Student: The target is the tRNA threonylcarbamoyladenosine biosynthesis protein TsaE, from a Nitrospirota bacterium.
Target sequence: MTKETVSTVTTTSPDETRGEGEKLGRTLKPGDIVLVDGELGSGKTVFTQGIARGLEVDKSTPVRSPTYTIIHEYKGPVPVRHADLYRIDSADDLDTVGLFDAGYEGVTVIEWADKLEIGAGCVKVELKEVSDNSREITITDLRKPLHP
Starting nanobody, numbered straight along the chain: QVQLVESGGGSVQAGGSLRLSCAASGKTGGILMFGWFRQAPGKEREGVAALIKWNGDTYYADSVKGRFTVSLDNAKNTVYLQMNSLKPEDTALYYCAAARSVTWDWDNPKNYDYWGQGTQVTVSA

Predicted starting complex, target first:
């Protein structure tokens, strides 16, 4: 039986969505990968802004979707690498970006990660729009516990 | 298109050690997980160890925990299996495997996309 933690919460504003990202961000360590999925406008980037805040990226740092540039990096005590796979059409394109190379000493957050078959060693976040102002956020934590 | 080449097998007496190597070449940037498997004559292939590339998380079969260590040299794209305190029961053909996916059932051969030819390990009493 695989250990996992699933939580679901409904938020009613962008500030609340960002707050949930911040809570997750405070639990992340170097080497962690977070996969953030949802439809366009579901709050993925707002949630990612929260993650960055939880990792103590300065609030004045703009966190915007890197859809056209694919990857942005944000400086902080733990660096945050923010990727958006919306425009990636094939697994071969992923081979060239180095997103999963060993030894990255920061946190990687990947939007539009539904193209990836990753079912362990990560955190998965799904955002669904429930109404204009409300989002349902499901967080599935698939990280291996640290050895005692 | 990835090629995996194992080396380091051989014969050793019980209690001894061997280090297996698996050199990966080709389009290796898409590999997310490495695995080591083994197969003794007349038995099914079984998972021995696995490693998630990006964070270094490792998994081991109960029969080898504390004796075997899997590691990755990212600069060389080479995965190692350090086998200590070897027993006759460890005698098998050892295979390196790599996957473009990551699954919780790390010891399922069907989850791996690329396989090496195998290297023989023989442990005598």
All the structures and binding outcomes we discuss are computed predictions; none has been measured.

Student: The first mutant is Trp54Ser/Val102Thr, with Trp54 in the second binding loop, CDR2, and Val102 in the third, CDR3. How does it compare with the starting design?

Tutor: It is predicted to bind about equally well, so the starting design stays the incumbent. The binder's Trp54 packs against the target's Ile33, Phe100, Ile118 and Gly121, and its side chain hydrogen-bonds to the backbone of Gly121. Ser54 keeps only Ile33 and bonds to the backbone of Gly31 instead. At 102, the backbone pairing with target Glu117 and Gly119 survives, and the Thr side chain adds hydrogen bonds to the backbone of Gly119 and Ala120. Perhaps those polar contacts offset the lost aromatic surface, but the pair can't be separated.

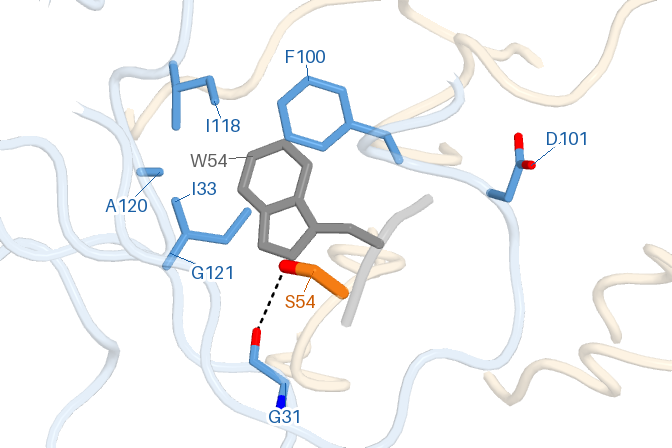
Trp54Ser in close-up, old side chain gray and new one orange, with target residues Gly31, Ile33, Phe100, Asp101, Ile118, Ala120 and Gly121 in blue. Only one of the repeated predictions is pictured each time, with dashes for its possible hydrogen bonds; the text follows the consensus of the predictions, so the two can differ.

Student: Next come three replacements in CDR1, the first loop: Gly29Ser/Gly30Asn/Leu32Phe. What happens there?

Tutor: This mutant is a poorer predicted binder, and the incumbent stays. In the incumbent, Gly29 only grazes the target's Asp95, the backbone of Gly30 hydrogen-bonds to Asp95, and Leu32 packs on Phe100 and Ile118. The model doesn't place the mutant reliably, so there are no new contacts to compare. All three side chains are bigger than those they replace, and crowding may be the problem, though nothing here shows which one matters.

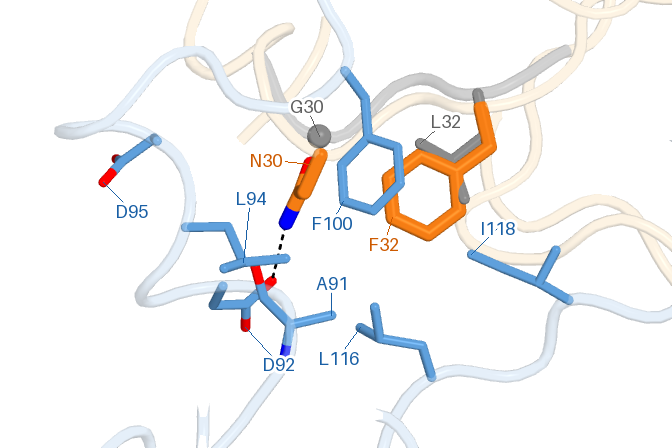
Leu32Phe and Gly30Asn, drawn with target residues Ala91, Asp92, Leu94, Asp95, Phe100, Leu116 and Ile118.

Student: What about a smaller step at 30, joined to a change in CDR3: Gly30Ala/Trp104Pro?

Tutor: The modelled interaction gets stronger, and this mutant becomes the incumbent. Ala30 lightly touches the target's Ala91 and Asp95, no longer making the backbone bond, but Thr28 and Gly29 now make backbone hydrogen bonds to Asp95, and Lys27 packs on it. Trp104 barely met Gly119 and Ala120, whereas Pro104 packs on Gly119. There is a loss too: the binder's Arg100 gives up its salt bridge with Asp95. The fuller set of CDR1 contacts may explain the gain, but the two replacements arrived together and neither can be credited alone.

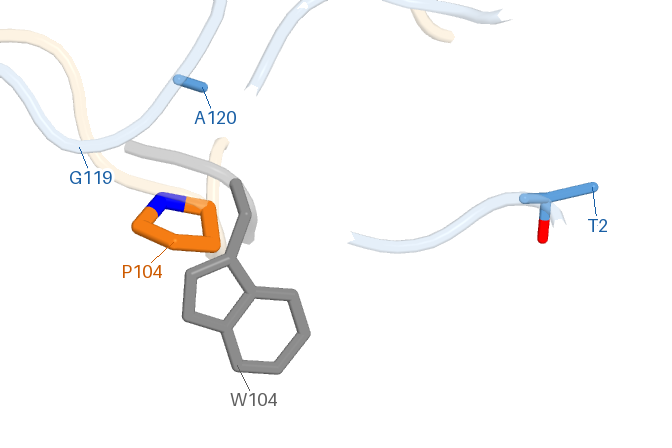
Trp104Pro beside target residues Thr2, Gly119 and Ala120.

Student: Thr28 now bonds to Asp95. Does Thr28Val disturb that?

Tutor: Hardly: the prediction is level with the incumbent, which is kept. Thr28 makes its hydrogen bond to the target's Asp95 through its backbone, and Val28 does the same. Since the side chain isn't what makes the bond, swapping a polar one for a nonpolar one of similar size probably matters little.

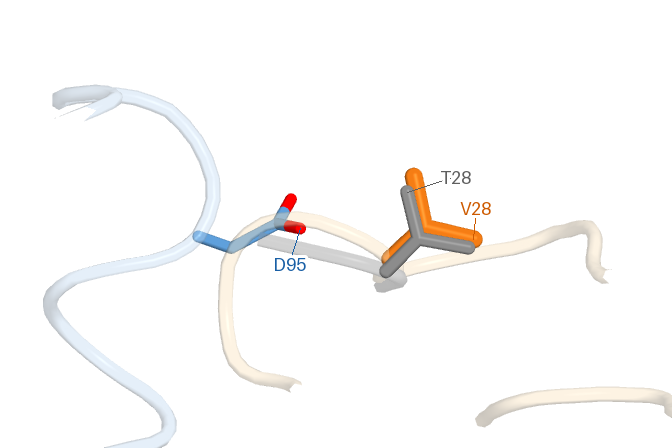
Thr28Val with the target's Asp95.

Student: Back in CDR2, how does Lys53Arg/Trp54Met fare?

Tutor: It is a much poorer predicted binder, so the incumbent remains. Before the change, Lys53 packs on the target's Phe100 and forms a salt bridge with Asp101, while Trp54 has the same broad contacts as in the starting design. In the mutant the whole binder shifts. Arg53 pairs with Asp95 instead of Asp101, and Met54 reaches Ile33, Phe100 and Ile110 but loses Gly121 and the hydrogen bond there. Thr28 loses its backbone bond to Asp95, and Leu32 its contact with Ile118. Met is nonpolar but has neither an aromatic ring nor a group to replace that hydrogen bond, which may be why the binder slips, although Arg53 changed at the same time.

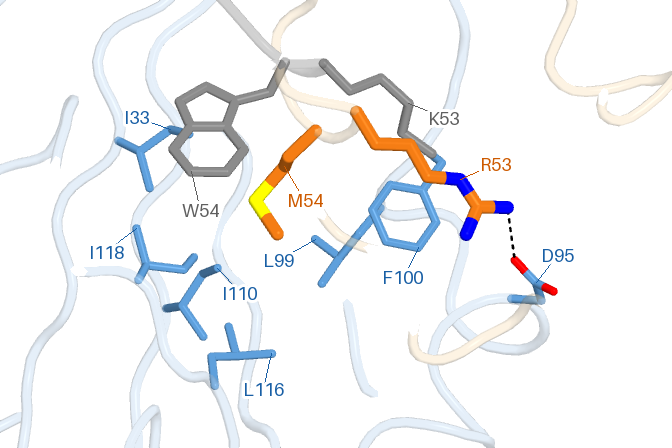
Trp54Met and Lys53Arg, with target residues Ile33, Asp95, Leu99, Phe100, Ile110, Leu116 and Ile118.

Student: Is Pro104 essential, then? The next mutant is Pro104Thr, alone.

Tutor: Apparently not, because the predicted binding is about unchanged. The incumbent is still the one with Pro104. Pro104 packs on the target's Gly119; Thr104 makes only faint contact with Thr2, Gly119 and Ala120. That small contact seems to contribute little by itself.

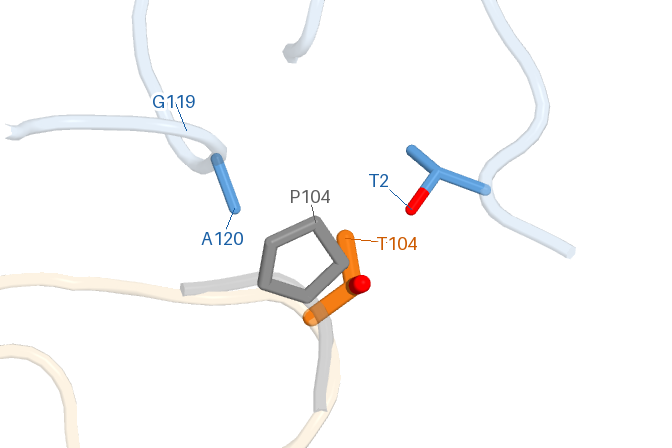
Pro104Thr near target residues Thr2, Gly119 and Ala120.

Student: Lys53Val/Asp57Tyr changes two CDR2 positions, removing a charge at each. What does that do?

Tutor: The modelled interaction gets weaker, and the incumbent holds. Val53 can't form the salt bridge that Lys53 makes with the target's Asp101, and it only brushes Phe100 and Ala102. Asp57 had packed on the target's Lys144; Tyr57 moves to Pro145, while Thr58 loses its backbone bond to Lys144 and Tyr59 its packing there. Losing the positive charge opposite Asp101 is a likely cost, but the disturbance around Lys144 could count as well.

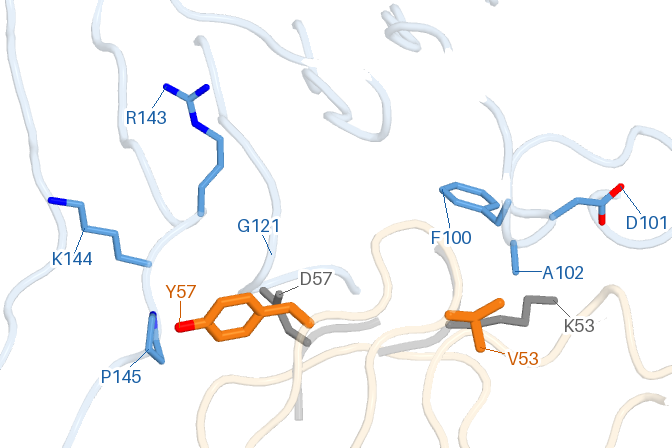
Asp57Tyr and Lys53Val, shown with target residues Phe100, Asp101, Ala102, Gly121, Arg143, Lys144 and Pro145.

Student: Lys53Glu changes only position 53, and reverses its charge. Is the effect clearer?

Tutor: Much clearer: this is a far poorer predicted binder, and the incumbent is kept. The salt bridge between Lys53 and the target's Asp101 has no counterpart, and the model no longer settles on a dependable placement. A negative Glu facing a negative Asp should repel it, and here no other replacement shares the blame.

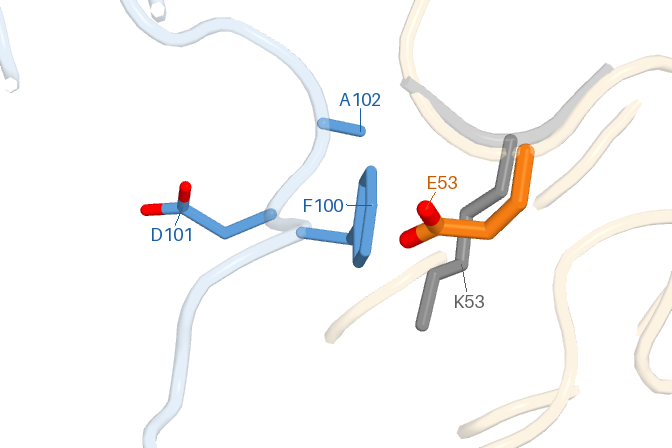
Lys53Glu opposite target residues Phe100, Asp101 and Ala102.

Student: Gly29Glu puts a negative side chain into CDR1. What is its outcome?

Tutor: It is a poorer predicted binder, leaving the incumbent in place. Gly29 uses its backbone to hydrogen-bond to the target's Asp95. Glu29 packs on Asp95 without that bond, Thr28 loses its own backbone bond to the same residue, and Lys27 no longer packs there. Two like charges brought together would be expected to disfavor this arrangement.

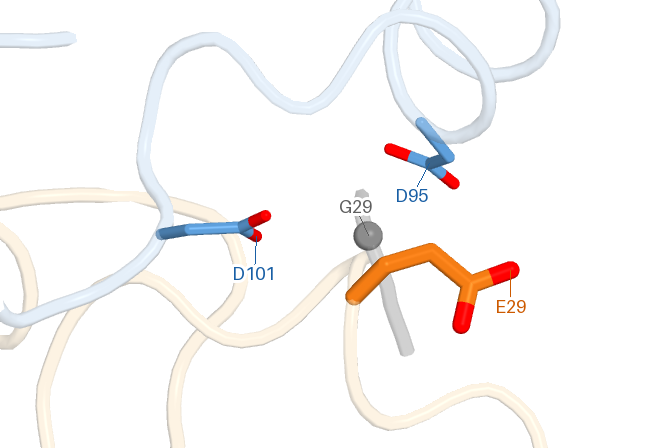
Gly29Glu with target residues Asp95 and Asp101.

Student: And Asn55His, next to Trp54 in CDR2?

Tutor: The prediction is again poorer, and the incumbent stands. The side chain of Asn55 hydrogen-bonds to the backbone of the target's Gly121. His55 retains that bond and even packs on Gly31, while Tyr59 loses its contact with Lys144. These contacts don't really explain the drop; the larger ring may simply fit less well.

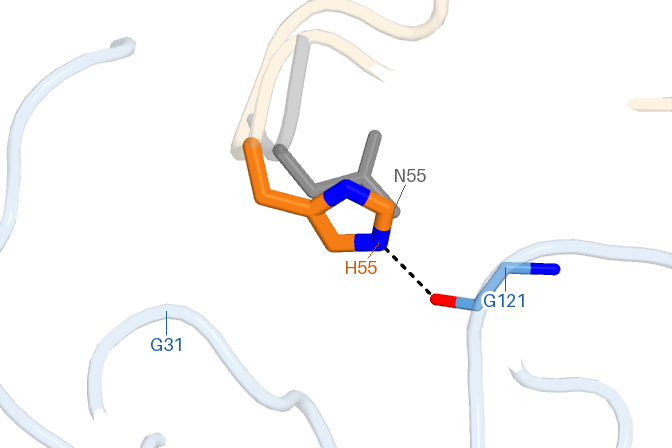
Asn55His beside target residues Gly31 and Gly121.

Student: Now a triple mutant, Ala30Leu/Lys53Arg/Asp105Glu, with one replacement in each loop. Where does it land?

Tutor: It is a better predicted binder and takes over as the incumbent. Ala30 barely reached the target, whereas Leu30 packs on Asp92 and Asp95. Arg53 keeps the salt bridge with the target's Asp101 that Lys53 made, though not the packing on Phe100. Residue 105 has no steady contact with the target as either Asp or Glu. Leu30's added contact surface is a plausible source of the gain, but this mutant alone can't prove it.

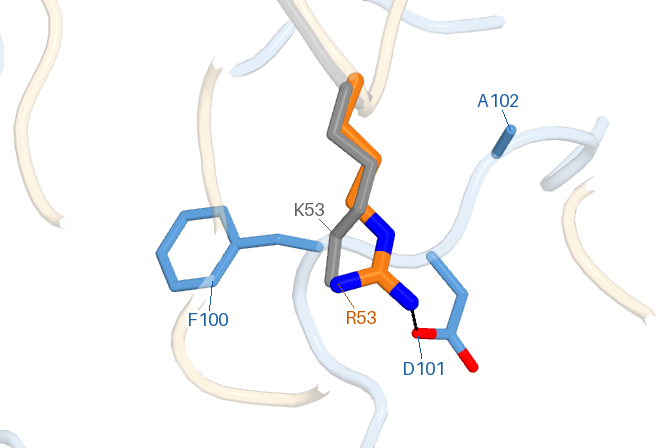
Lys53Arg with target residues Phe100, Asp101 and Ala102.

Student: Asp57Ile/Tyr59Phe/Ser101Asp makes two CDR2 replacements and one in CDR3. What is predicted?

Tutor: Binding is predicted to be much weaker, so the incumbent stays. In the incumbent, Asp57 and Tyr59 have no steady contact with the target; Ile57 and Phe59 both gain packing on Pro145. The binder's Ser101 packs on the target's Glu117, and Asp101 in its place still does, adding a side-chain hydrogen bond to Glu117's backbone. More contacts, then, but a worse result. One candidate is the negative charge now set beside Glu117, though the three replacements can't be told apart.

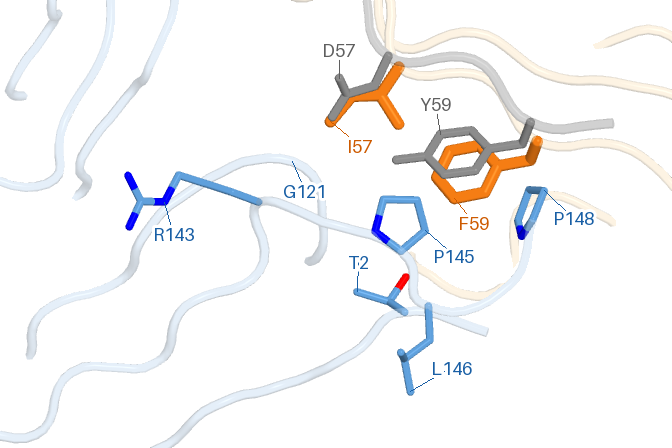
Tyr59Phe and Asp57Ile, near target residues Thr2, Gly121, Arg143, Pro145, Leu146 and Pro148.

Student: Does the incumbent depend on Arg53? Arg53Lys puts the earlier residue back.

Tutor: The prediction barely moves, and the incumbent keeps Arg53. Either side chain forms the salt bridge with the target's Asp101. Positive charge seems to be what counts here, more than the choice between Arg and Lys. It also suggests that Arg53 was not the main source of the triple mutant's gain.

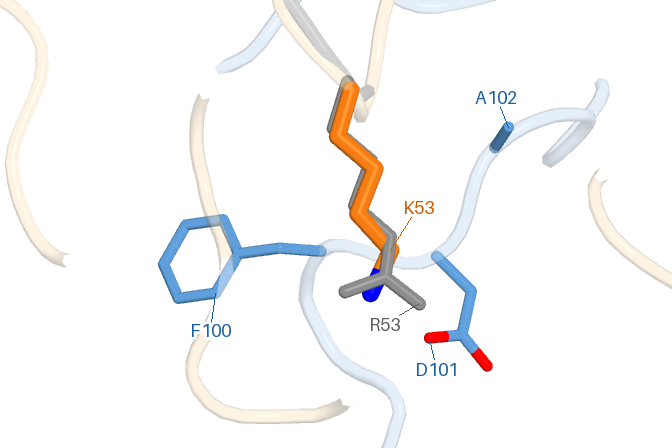
Arg53Lys opposite target residues Phe100, Asp101 and Ala102.

Student: Gly29His/Trp54Met returns to two positions we've seen. How does it do?

Tutor: It is a far poorer predicted binder, and the incumbent is unchanged. What is at stake is Gly29's backbone bond to the target's Asp95, plus Trp54's packing on Ile33, Phe100, Ile118 and Gly121 and its bond to Gly121's backbone. The model finds no trustworthy placement for the mutant, so the new contacts can't be read. Loss of the aromatic ring at 54 is again a reasonable suspect, with His29 as a possible partner.

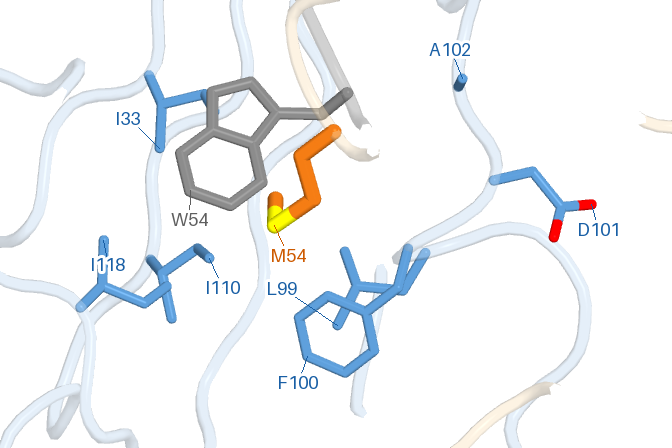
Trp54Met, with target residues Ile33, Leu99, Phe100, Asp101, Ala102, Ile110 and Ile118.

Student: Arg53Asn/Thr103Tyr/Pro104Phe removes a charge in CDR2 and adds two aromatic residues in CDR3. Does that help?

Tutor: No, the modelled interaction gets much weaker, and the incumbent remains. Arg53 had its salt bridge with the target's Asp101, Thr103 barely touched Ala120, and Pro104 packed on Gly119. Once more the predicted placement is too uncertain to interpret. Neutral Asn can't replace the salt bridge, which may be part of the cost; the bulky CDR3 pair may be another.

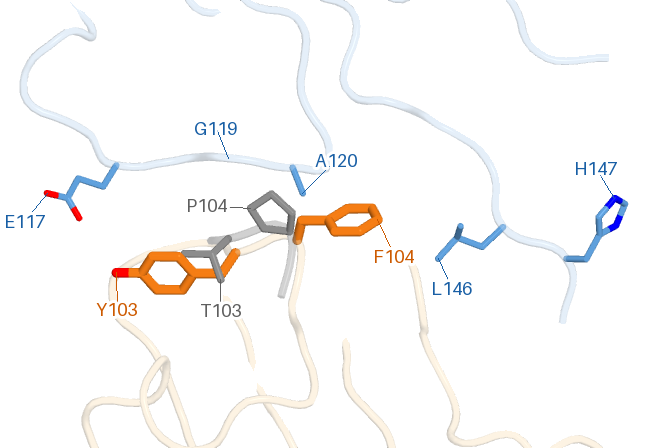
Pro104Phe and Thr103Tyr, with target residues Glu117, Gly119, Ala120, Leu146 and His147.

Student: What about Gly29Thr/Asp57Gln/Glu105Asp, again one replacement per loop?

Tutor: This one is a much poorer predicted binder, and the incumbent carries on. Thr29 packs on the target's Asp95 but loses the backbone hydrogen bond Gly29 made, and Lys27 no longer packs there. Gln57 only skims Gly121, Arg143, Lys144 and Pro145, and residue 105 still has no steady contact. The lost bond at 29 may contribute, yet the contacts hardly account for so large a drop.

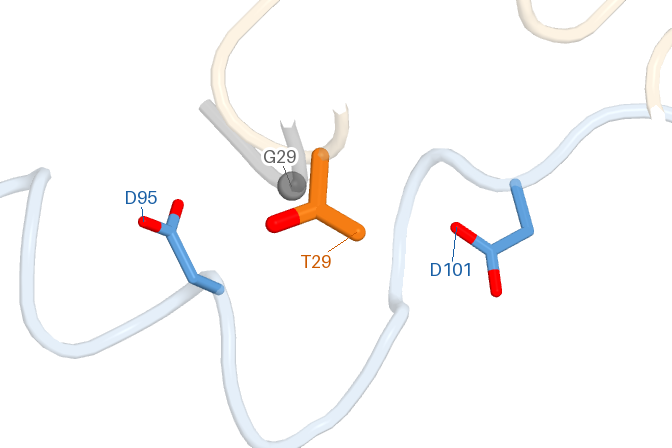
Gly29Thr near target residues Asp95 and Asp101.

Student: Gly56Leu is a single CDR2 replacement, at a position with no steady contact so far. What does it do?

Tutor: It is a better predicted binder and becomes the incumbent. Gly56 has no side chain to offer, while Leu56 packs on the target's Ala102. Nonpolar surface meeting nonpolar surface is a sensible explanation, and since nothing else changed, the gain belongs to this replacement.

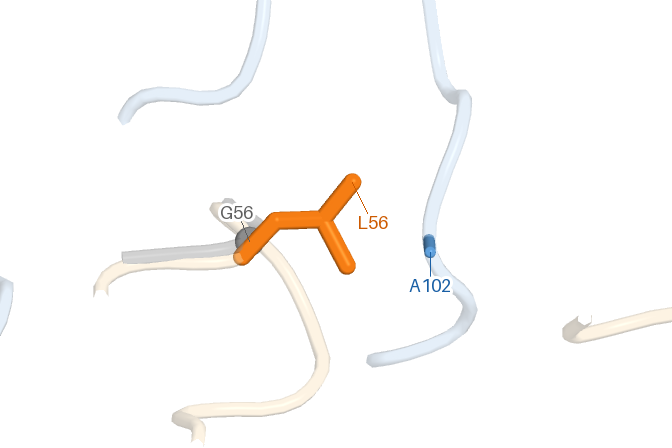
Gly56Leu packing near the target's Ala102.

Student: Which design is best overall, and how far has it come?

Tutor: That last mutant is the best. It carries Gly30Leu, Lys53Arg, Gly56Leu, Trp104Pro and Asp105Glu, and is a far better predicted binder than the starting design.
Final nanobody: QVQLVESGGGSVQAGGSLRLSCAASGKTGLILMFGWFRQAPGKEREGVAALIRWNLDTYYADSVKGRFTVSLDNAKNTVYLQMNSLKPEDTALYYCAAARSVTPEWDNPKNYDYWGQGTQVTVSA

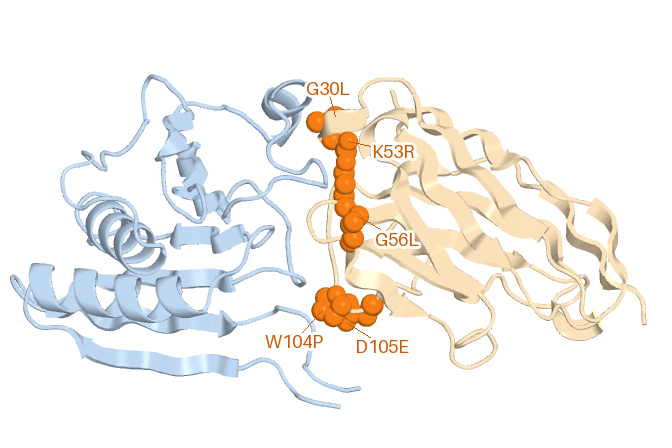
The whole final complex, target pale blue and nanobody pale orange, with the side chains that differ from the start as orange spheres.

Student: So what does this target want from a binder?

Tutor: The predictions favor a positive side chain at 53, facing the target's Asp101. Lys and Arg do equally well there, Glu is strongly disfavored, and the mutants with neutral Val or Asn also fall, though alongside other changes. Arg100 likewise offers positive charge, pairing in the final model with the target's Asp92.

Position 54 favors Trp, which fills the patch formed by Ile33, Phe100, Ile118 and Gly121. Both mutants with Met there drop heavily, each with a second replacement, yet Ser paired with Thr102 held level, so Trp is a preference and not a proven requirement. Beside it, Asn55 is favored over His.

In CDR1, Gly29 is best left alone: Glu is worse by itself, and Ser, His and Thr all appear in mutants that fall. Its backbone bond to the target's Asp95 is worth protecting. Position 28 tolerates Val. At 30, Ala and then Leu came in with improvements and Asn with a decline, always in company, so a modest nonpolar side chain is a reasonable but unproven choice. Leu32 supplies nonpolar packing on Phe100 and Ile118.

Leu at 56 has the clearest support of any gain, through Ala102. In CDR3, residue 102 pairs with Glu117 and Gly119 through its backbone, so Val or Thr can serve. Position 104 accepts Pro or Thr. Above all, avoid negative charge near the target's Asp95 and Asp101, and be wary of it beside Glu117. Around Lys144 and Pro145, new packing from position 57 never came with a better prediction, so extra contacts there are no promise of stronger binding.